Substitutions in a nanobody directed at a plant nuclear pore protein

The target is a nuclear pore protein from Mesangiospermae.

Target sequence: MELLMEILLWDGGIQLLLGPSGMGEGELKKYMMDWRSRQQFLLEAAHRCQEAGLYDKDVEIHKRVGAFAMALQTINKCLSDAVSAMAWSMLDGESRAAALIHSGNEILETTRNSSEASIQEKDLISKQQTVLRQLEAHPLLQKQYASYLP

Starting nanobody, numbered sequentially like the target: QVQLQESGGGLVQAGGSLRLSCAASGSIFSRNASGWYRQAPGKEREFVAGILPNGKTYYADSVKGRFTISRDNAKNTVYLQMNSLKPEDTAVYYCAVARVTLLGDDIPIGVKIDYWGQGTQVTVSS

The predicted pose of the binder on its target:
Amino acid sequence: MELLMEILLWDGGIQLLLGPSGMGEGELKKYMMDWRSRQQFLLEAAHRCQEAGLYDKDVEIHKRVGAFAMALQTINKCLSDAVSAMAWSMLDGESRAAALIHSGNEILETTRNSSEASIQEKDLISKQQTVLRQLEAHPLLQKQYASYLP
Amino acid sequence: QVQLQESGGGLVQAGGSLRLSCAASGSIFSRNASGWYRQAPGKEREFVAGILPNGKTYYADSVKGRFTISRDNAKNTVYLQMNSLKPEDTAVYYCAVARVTLLGDDIPIGVKIDYWGQGTQVTVSS
């Protein structure tokens, strides 16, 4: 288990163990046949990524396991950190804001096209959507966001 | 009129530690946000760390994990503990009192500095 965890943290480790983005398959099931064991392992991996500050991996792993509310929560945390950094620095924000907003909107589109979410998961997604819209509408992000549009 | 006085700066070797203090004339830190900024020669003043009246803290990426901001309301003093110092931390460090606009309880979306200290020099040698 620890070796598989270390592989996940390498460059390309998610693609190796979980497959290419959009395919949904990967090498991990060769080592863990049980679906619930794979889910628990991946959620632990996401937790370690969050503690290590590897938020892109945190988001990707949560997306791959269908934990979209958790992925959105990480996105909103990163976006609020970016807004806070701009506010404290009294300067324009960082380039990551546009990528974070895009990733959040992709997740929302995915959940809109899926009928599998529980009532509880739908409620959690709705709460995170509200936070994302408030952050996206903030004037500092609107200025920064516009500078990255073609 | 508020006066802010920094202390604790000096010369330190890389890898070392310093603790900066900022004392205020009056009970200002319990009601206001405060923070530390720094300015190296030839560079613009940059954010280092901030603390809200509710105690939440914020750090620049360059100092996360190495620096800790704290507050003692009874002493009307804000501190910056600086560990694992690097030559690039060399700067004049300024204490600041700020008004912060929040989204919800804890997301700063606007910061205005009301008062600056006079600064204390920190020099980190290799």

All structures and binding effects described here are computed rather than measured.

1. L103P with V111I, both in the binder's CDR3, is predicted to bind worse than the starting design. Neither sequence adopts a reliable pose on the target, so contacts cannot explain the difference. The starting sequence remains the working design.

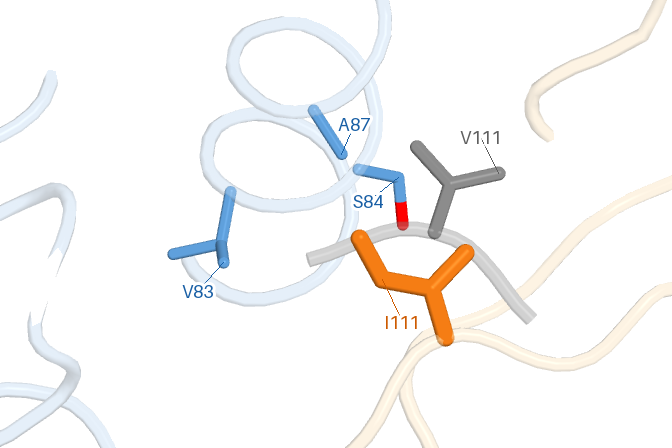
V111I near target V83, S84 and A87, with the old binder overlaid on the new pose (old side chain gray, new orange, target residues blue). These views use one predicted model apiece and draw its polar contacts as dashes; a bond that most other predictions lack is treated as absent in the text.

2. The S34G, K56R, G110V variant looks like a better binder in the prediction. A defined pose emerges, in which CDR3 residue V110 rests against target S84, A87 and W88 and makes a backbone hydrogen bond to S84. In CDR2, R56 forms a salt bridge with target D81, while CDR1 residue G34 grazes target W88. The added nonpolar surface and the charge pair may both help, and all three substitutions enter the working design.

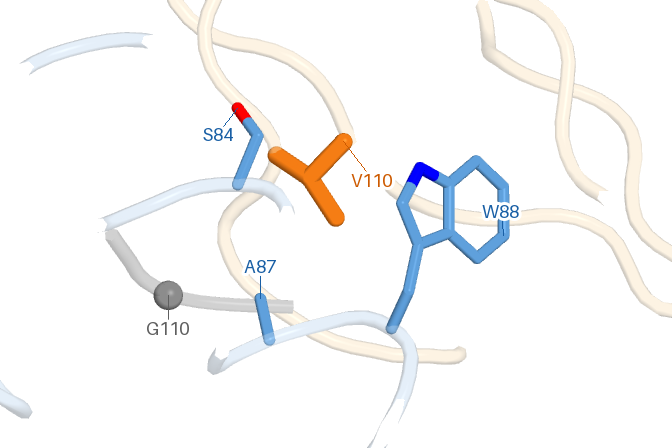
G110V beside target S84, A87 and W88, with the old binder overlaid on the new pose.

3. Modelled with the target, the CDR2 variant G50S, L52A, Y58H seems a weaker binder than the working design. Binder Y58 hydrogen-bonds to target D81 and lies against D81, S84, A85 and W88, whereas the smaller histidine holds no lasting contact. Binder S50 meets W88 more fully, but A52 loses touch with it. Binder V110 also leaves S84, and a new backbone hydrogen bond from V111 to target Y148 apparently fails to compensate.

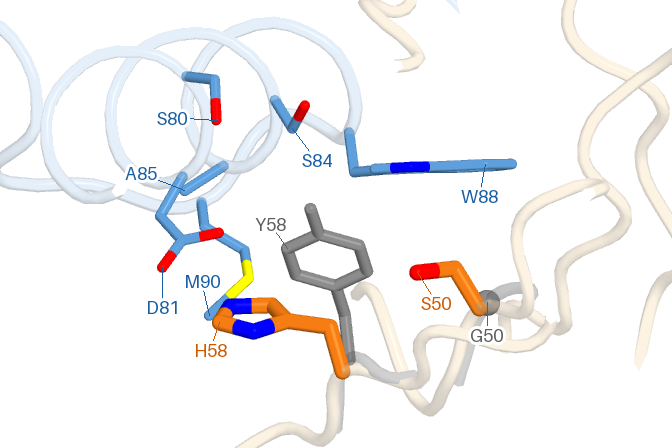
Y58H and G50S with target D81, S84, A85 and W88.

4. By the model's reckoning, the Y58H, L103N, P108I variant binds more weakly than the working design. It has no dependable pose. Replacing binder Y58 again may contribute, as may putting polar asparagine where L103 lies against target Q134 and L135. The replaced P108 only brushes target S84.

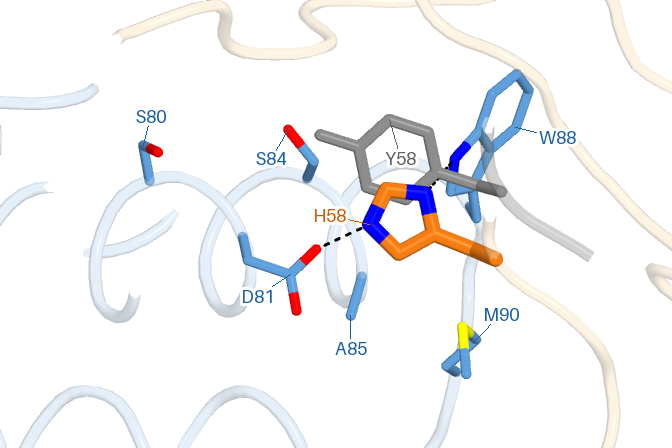
Y58H among target S80, D81, S84 and W88.

5. For L52F, Y58L and L103K, the predicted call is far worse. The binder can no longer be placed with confidence. Leucine lacks the ring and hydroxyl that Y58 offers target W88 and D81, and K103 would bring charge near target L135. Neither possible cost can be separated from the added bulk at binder position 52.

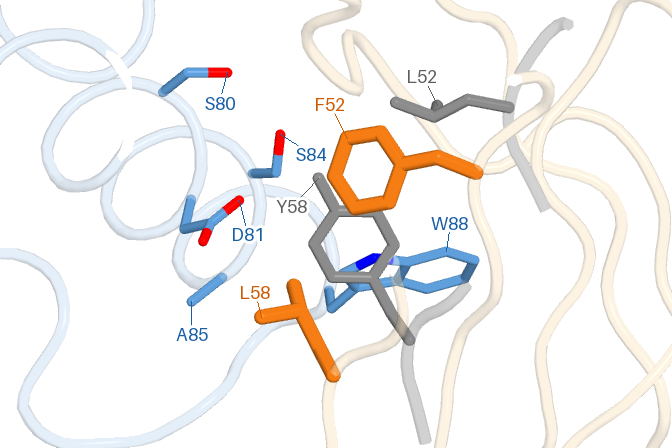
Y58L and L52F near target D81, S84 and W88.

6. The I51V, L52A, V110H variant looks like a worse binder in the computation, and its pose is uncertain. Binder I51 and L52 only skim target W88, while V110 fits against target S84, A87 and W88. A larger, more polar histidine may suit that site poorly, although the trimmed CDR2 side chains could also matter.

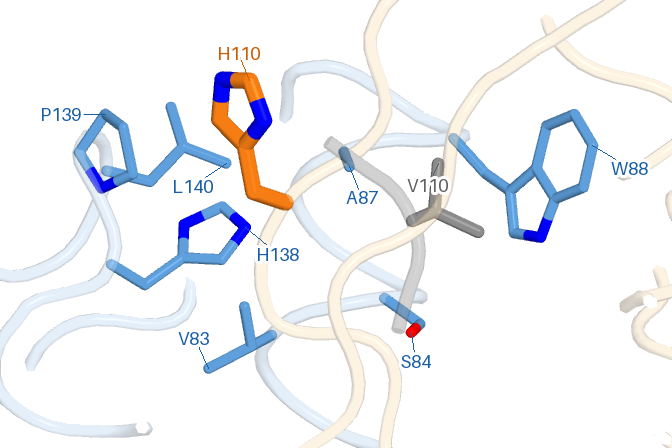
V110H near target S84, A87, W88 and H138, with the variant overlaid on the earlier design's pose.

7. In the modelled complex, the L102Y, L103P variant appears to bind more strongly than the working design. In CDR3, Y102 lightly touches target Q134, where leucine has no steady partner. P103 keeps the contact with target L135 but gives up Q134. Elsewhere, binder L52 settles onto target W88 and I109 leaves target H138. Proline may stiffen the loop usefully, though its presence in variant 1 suggests that any benefit depends on context. Both substitutions are retained.

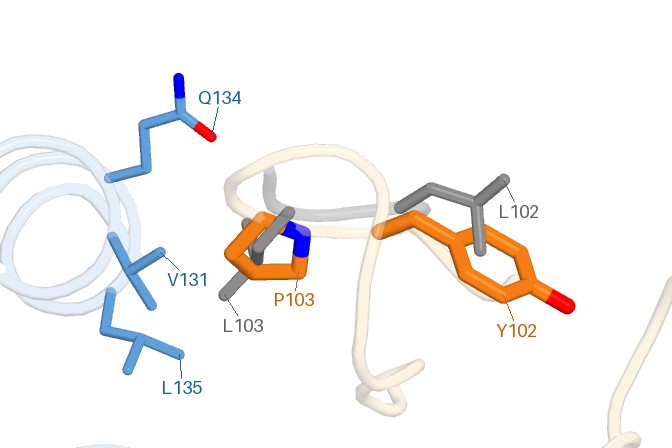
L103P and L102Y beside target V131, Q134 and L135.

8. The model rates the CDR3 variant R99E, T101K, V111I a stronger binder than the working design. Binder positions 99 and 101 have no stable target contact before or after, and I111 leans on target P139 as valine does. The contacts therefore leave the gain unexplained. All three substitutions are carried forward.

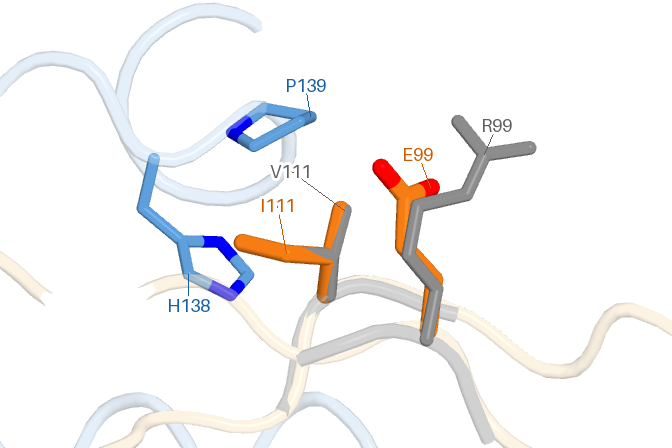
V111I and R99E with target H138 and P139.

9. Y102N with I111Y is predicted to be worse than the working design. Binder Y111 reaches target H138 as well as P139, and P103 gains contact with target Q134. However, N102 no longer touches Q134, and binder G104 loses its backbone hydrogen bond to that residue. That bond may be worth more than the extra packing.

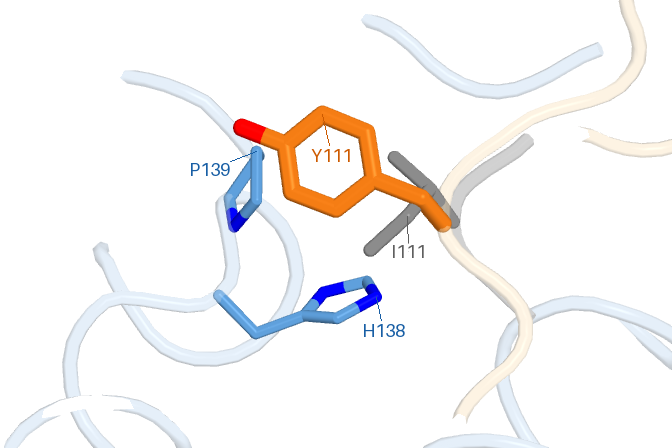
I111Y beside target H138 and P139.

10. The A98D, P103D, P108V variant looks like a far worse binder in the prediction, with no reliable pose. In the working design, A98 sits against target W88 and P103 against target L135, so the aspartates probably pay a penalty for placing charge on nonpolar surfaces. Losing P108 could also loosen CDR3.

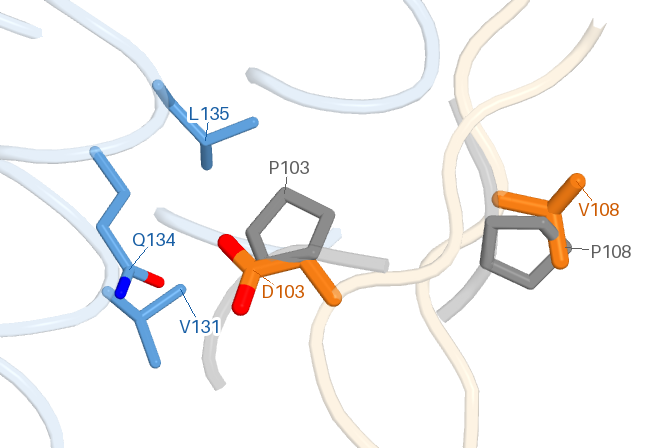
P103D and P108V with target V131, Q134 and L135.

11. Modelled in complex, the A33E, Y59L, I107S variant seems a much weaker binder and finds no settled position. Glutamate would crowd a charge against target W88, where the small A33 of CDR1 fits, and serine removes the hydrocarbon that I107 lays on target K77. Binder Y59 has no persistent contact to lose.

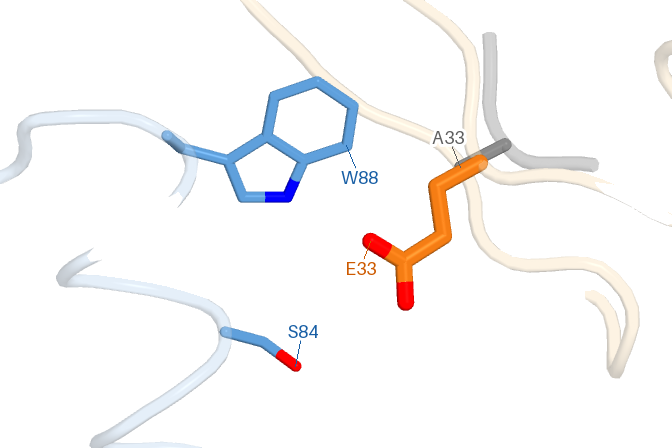
A33E near target S84 and W88, with the variant overlaid on the earlier design's pose.

12. By the model's estimate, the G104N, V110S, I111W variant binds far more weakly than the working design. No trustworthy pose remains. Binder G104 makes a backbone hydrogen bond to target Q134, as V110 does to target S84 and H138, and these bonds may require a particular loop shape. Serine also offers target W88 less nonpolar surface, and tryptophan may be too large beside target P139.

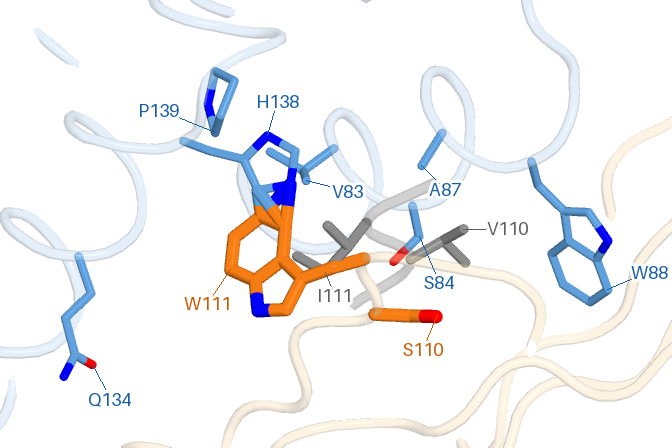
V110S and I111W among target S84, W88, H138 and P139.

13. For L52T, Y59N and I113F, the computed call is far worse. Binder T52 and F113 both preserve contact with target W88, T52 adds a hydrogen bond to target D81, and N59 grazes target M90. Yet binder R56 loses its salt bridge to D81, and framework Y37 loses both its packing on W88 and its hydrogen bond to that residue's backbone. These indirect losses plausibly outweigh the local gains.

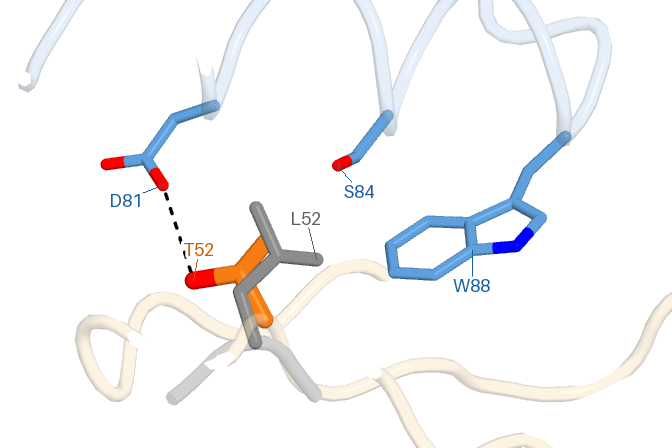
L52T near target D81, S84 and W88, with the old binder overlaid on the new pose.

14. The G50Q, R56P, Y58F variant looks like a much worse binder in the model, which cannot place it reliably. Proline removes the charge and phenylalanine the hydroxyl through which CDR2 engages target D81. Glutamine also adds bulk near target W88, so the decline cannot be assigned to the D81 interactions alone.

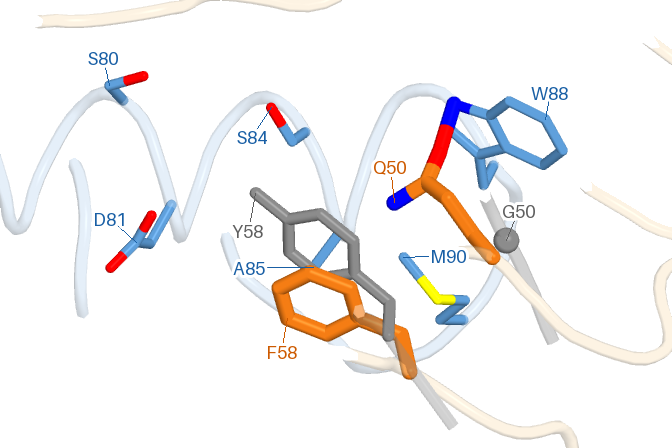
Y58F and G50Q with target D81, S84, A85 and W88.

15. Modelled with the target, the Y58W, I109L variant seems to bind about as well as the working design. Binder W58 gives up the hydrogen bond to target D81 but covers target A85 along with S84 and W88. L109 retains target S80, V83 and L135 and adds H138. Binder I107 reaches target N76 and P108 gains a backbone hydrogen bond to S80, while L52 slips off W88. Gains and losses may cancel, and neither substitution is kept.

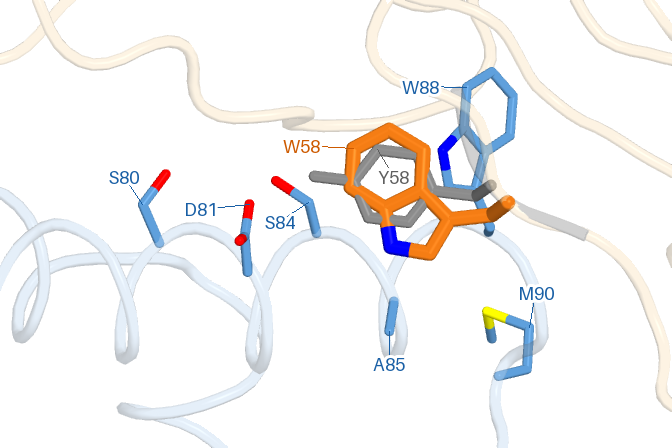
Y58W among target D81, S84, A85 and W88.

16. By the model's reckoning, the A33S, P103R variant is a far weaker binder than the working design, and it lacks a dependable pose. Both substitutions put polar groups at nonpolar contacts: a hydroxyl by target W88 and a long, charged side chain by target L135. Either mismatch could be responsible.

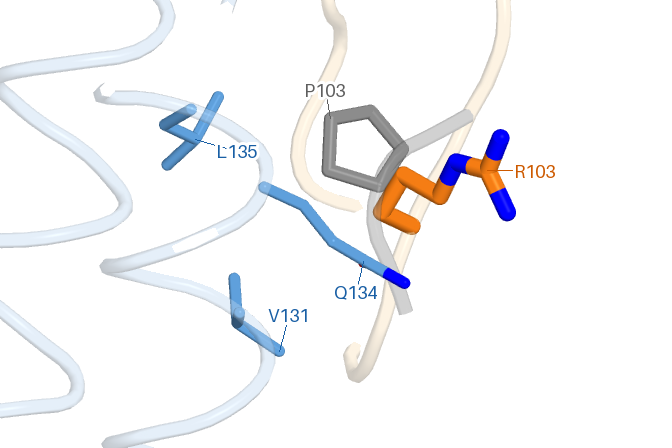
P103R beside target V131, Q134 and L135.

The best design overall is variant 8, which carries S34G, K56R, R99E, T101K, L102Y, L103P, G110V and V111I. It is predicted to bind far better than the starting nanobody, with moderate confidence in the modelled interface.

Final sequence: QVQLQESGGGLVQAGGSLRLSCAASGSIFSRNAGGWYRQAPGKEREFVAGILPNGRTYYADSVKGRFTISRDNAKNTVYLQMNSLKPEDTAVYYCAVAEVKYPGDDIPIVIKIDYWGQGTQVTVSS

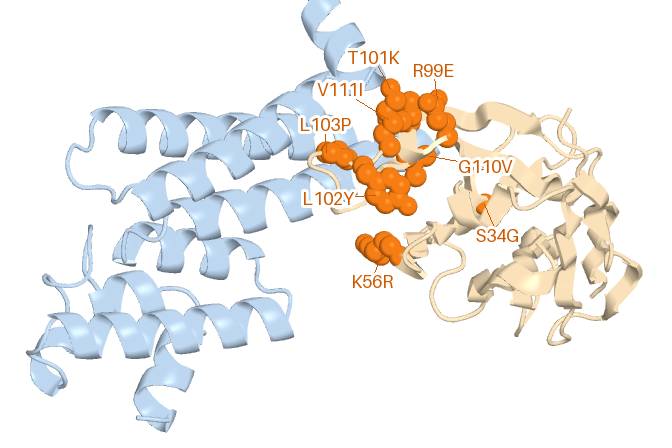
The final complex, with the target pale blue, the binder pale orange and side chains that differ from the start as orange spheres.

The predictions favor a binder that surrounds target W88 with small nonpolar side chains at A33 and A98, aliphatic ones at L52, V110 and I113, and aromatic ones at Y37, F47 and Y58. Target D81 is matched by the positive charge of binder R56 and the hydroxyl of Y58, although tryptophan at 58 is tolerated alongside I109L. In CDR3, they favor nonpolar residues: P103 and I109 on target L135, I107 on target K77 and I111 on target P139. The loop shape should preserve the backbone hydrogen bonds of binder G104 and V110.

Because every variant combines substitutions, these preferences remain inferences. The predictions disfavor charged or polar replacements facing target W88 and L135, much bulkier residues at binder positions 110 and 111, and new contacts that come at the expense of the salt bridge to target D81.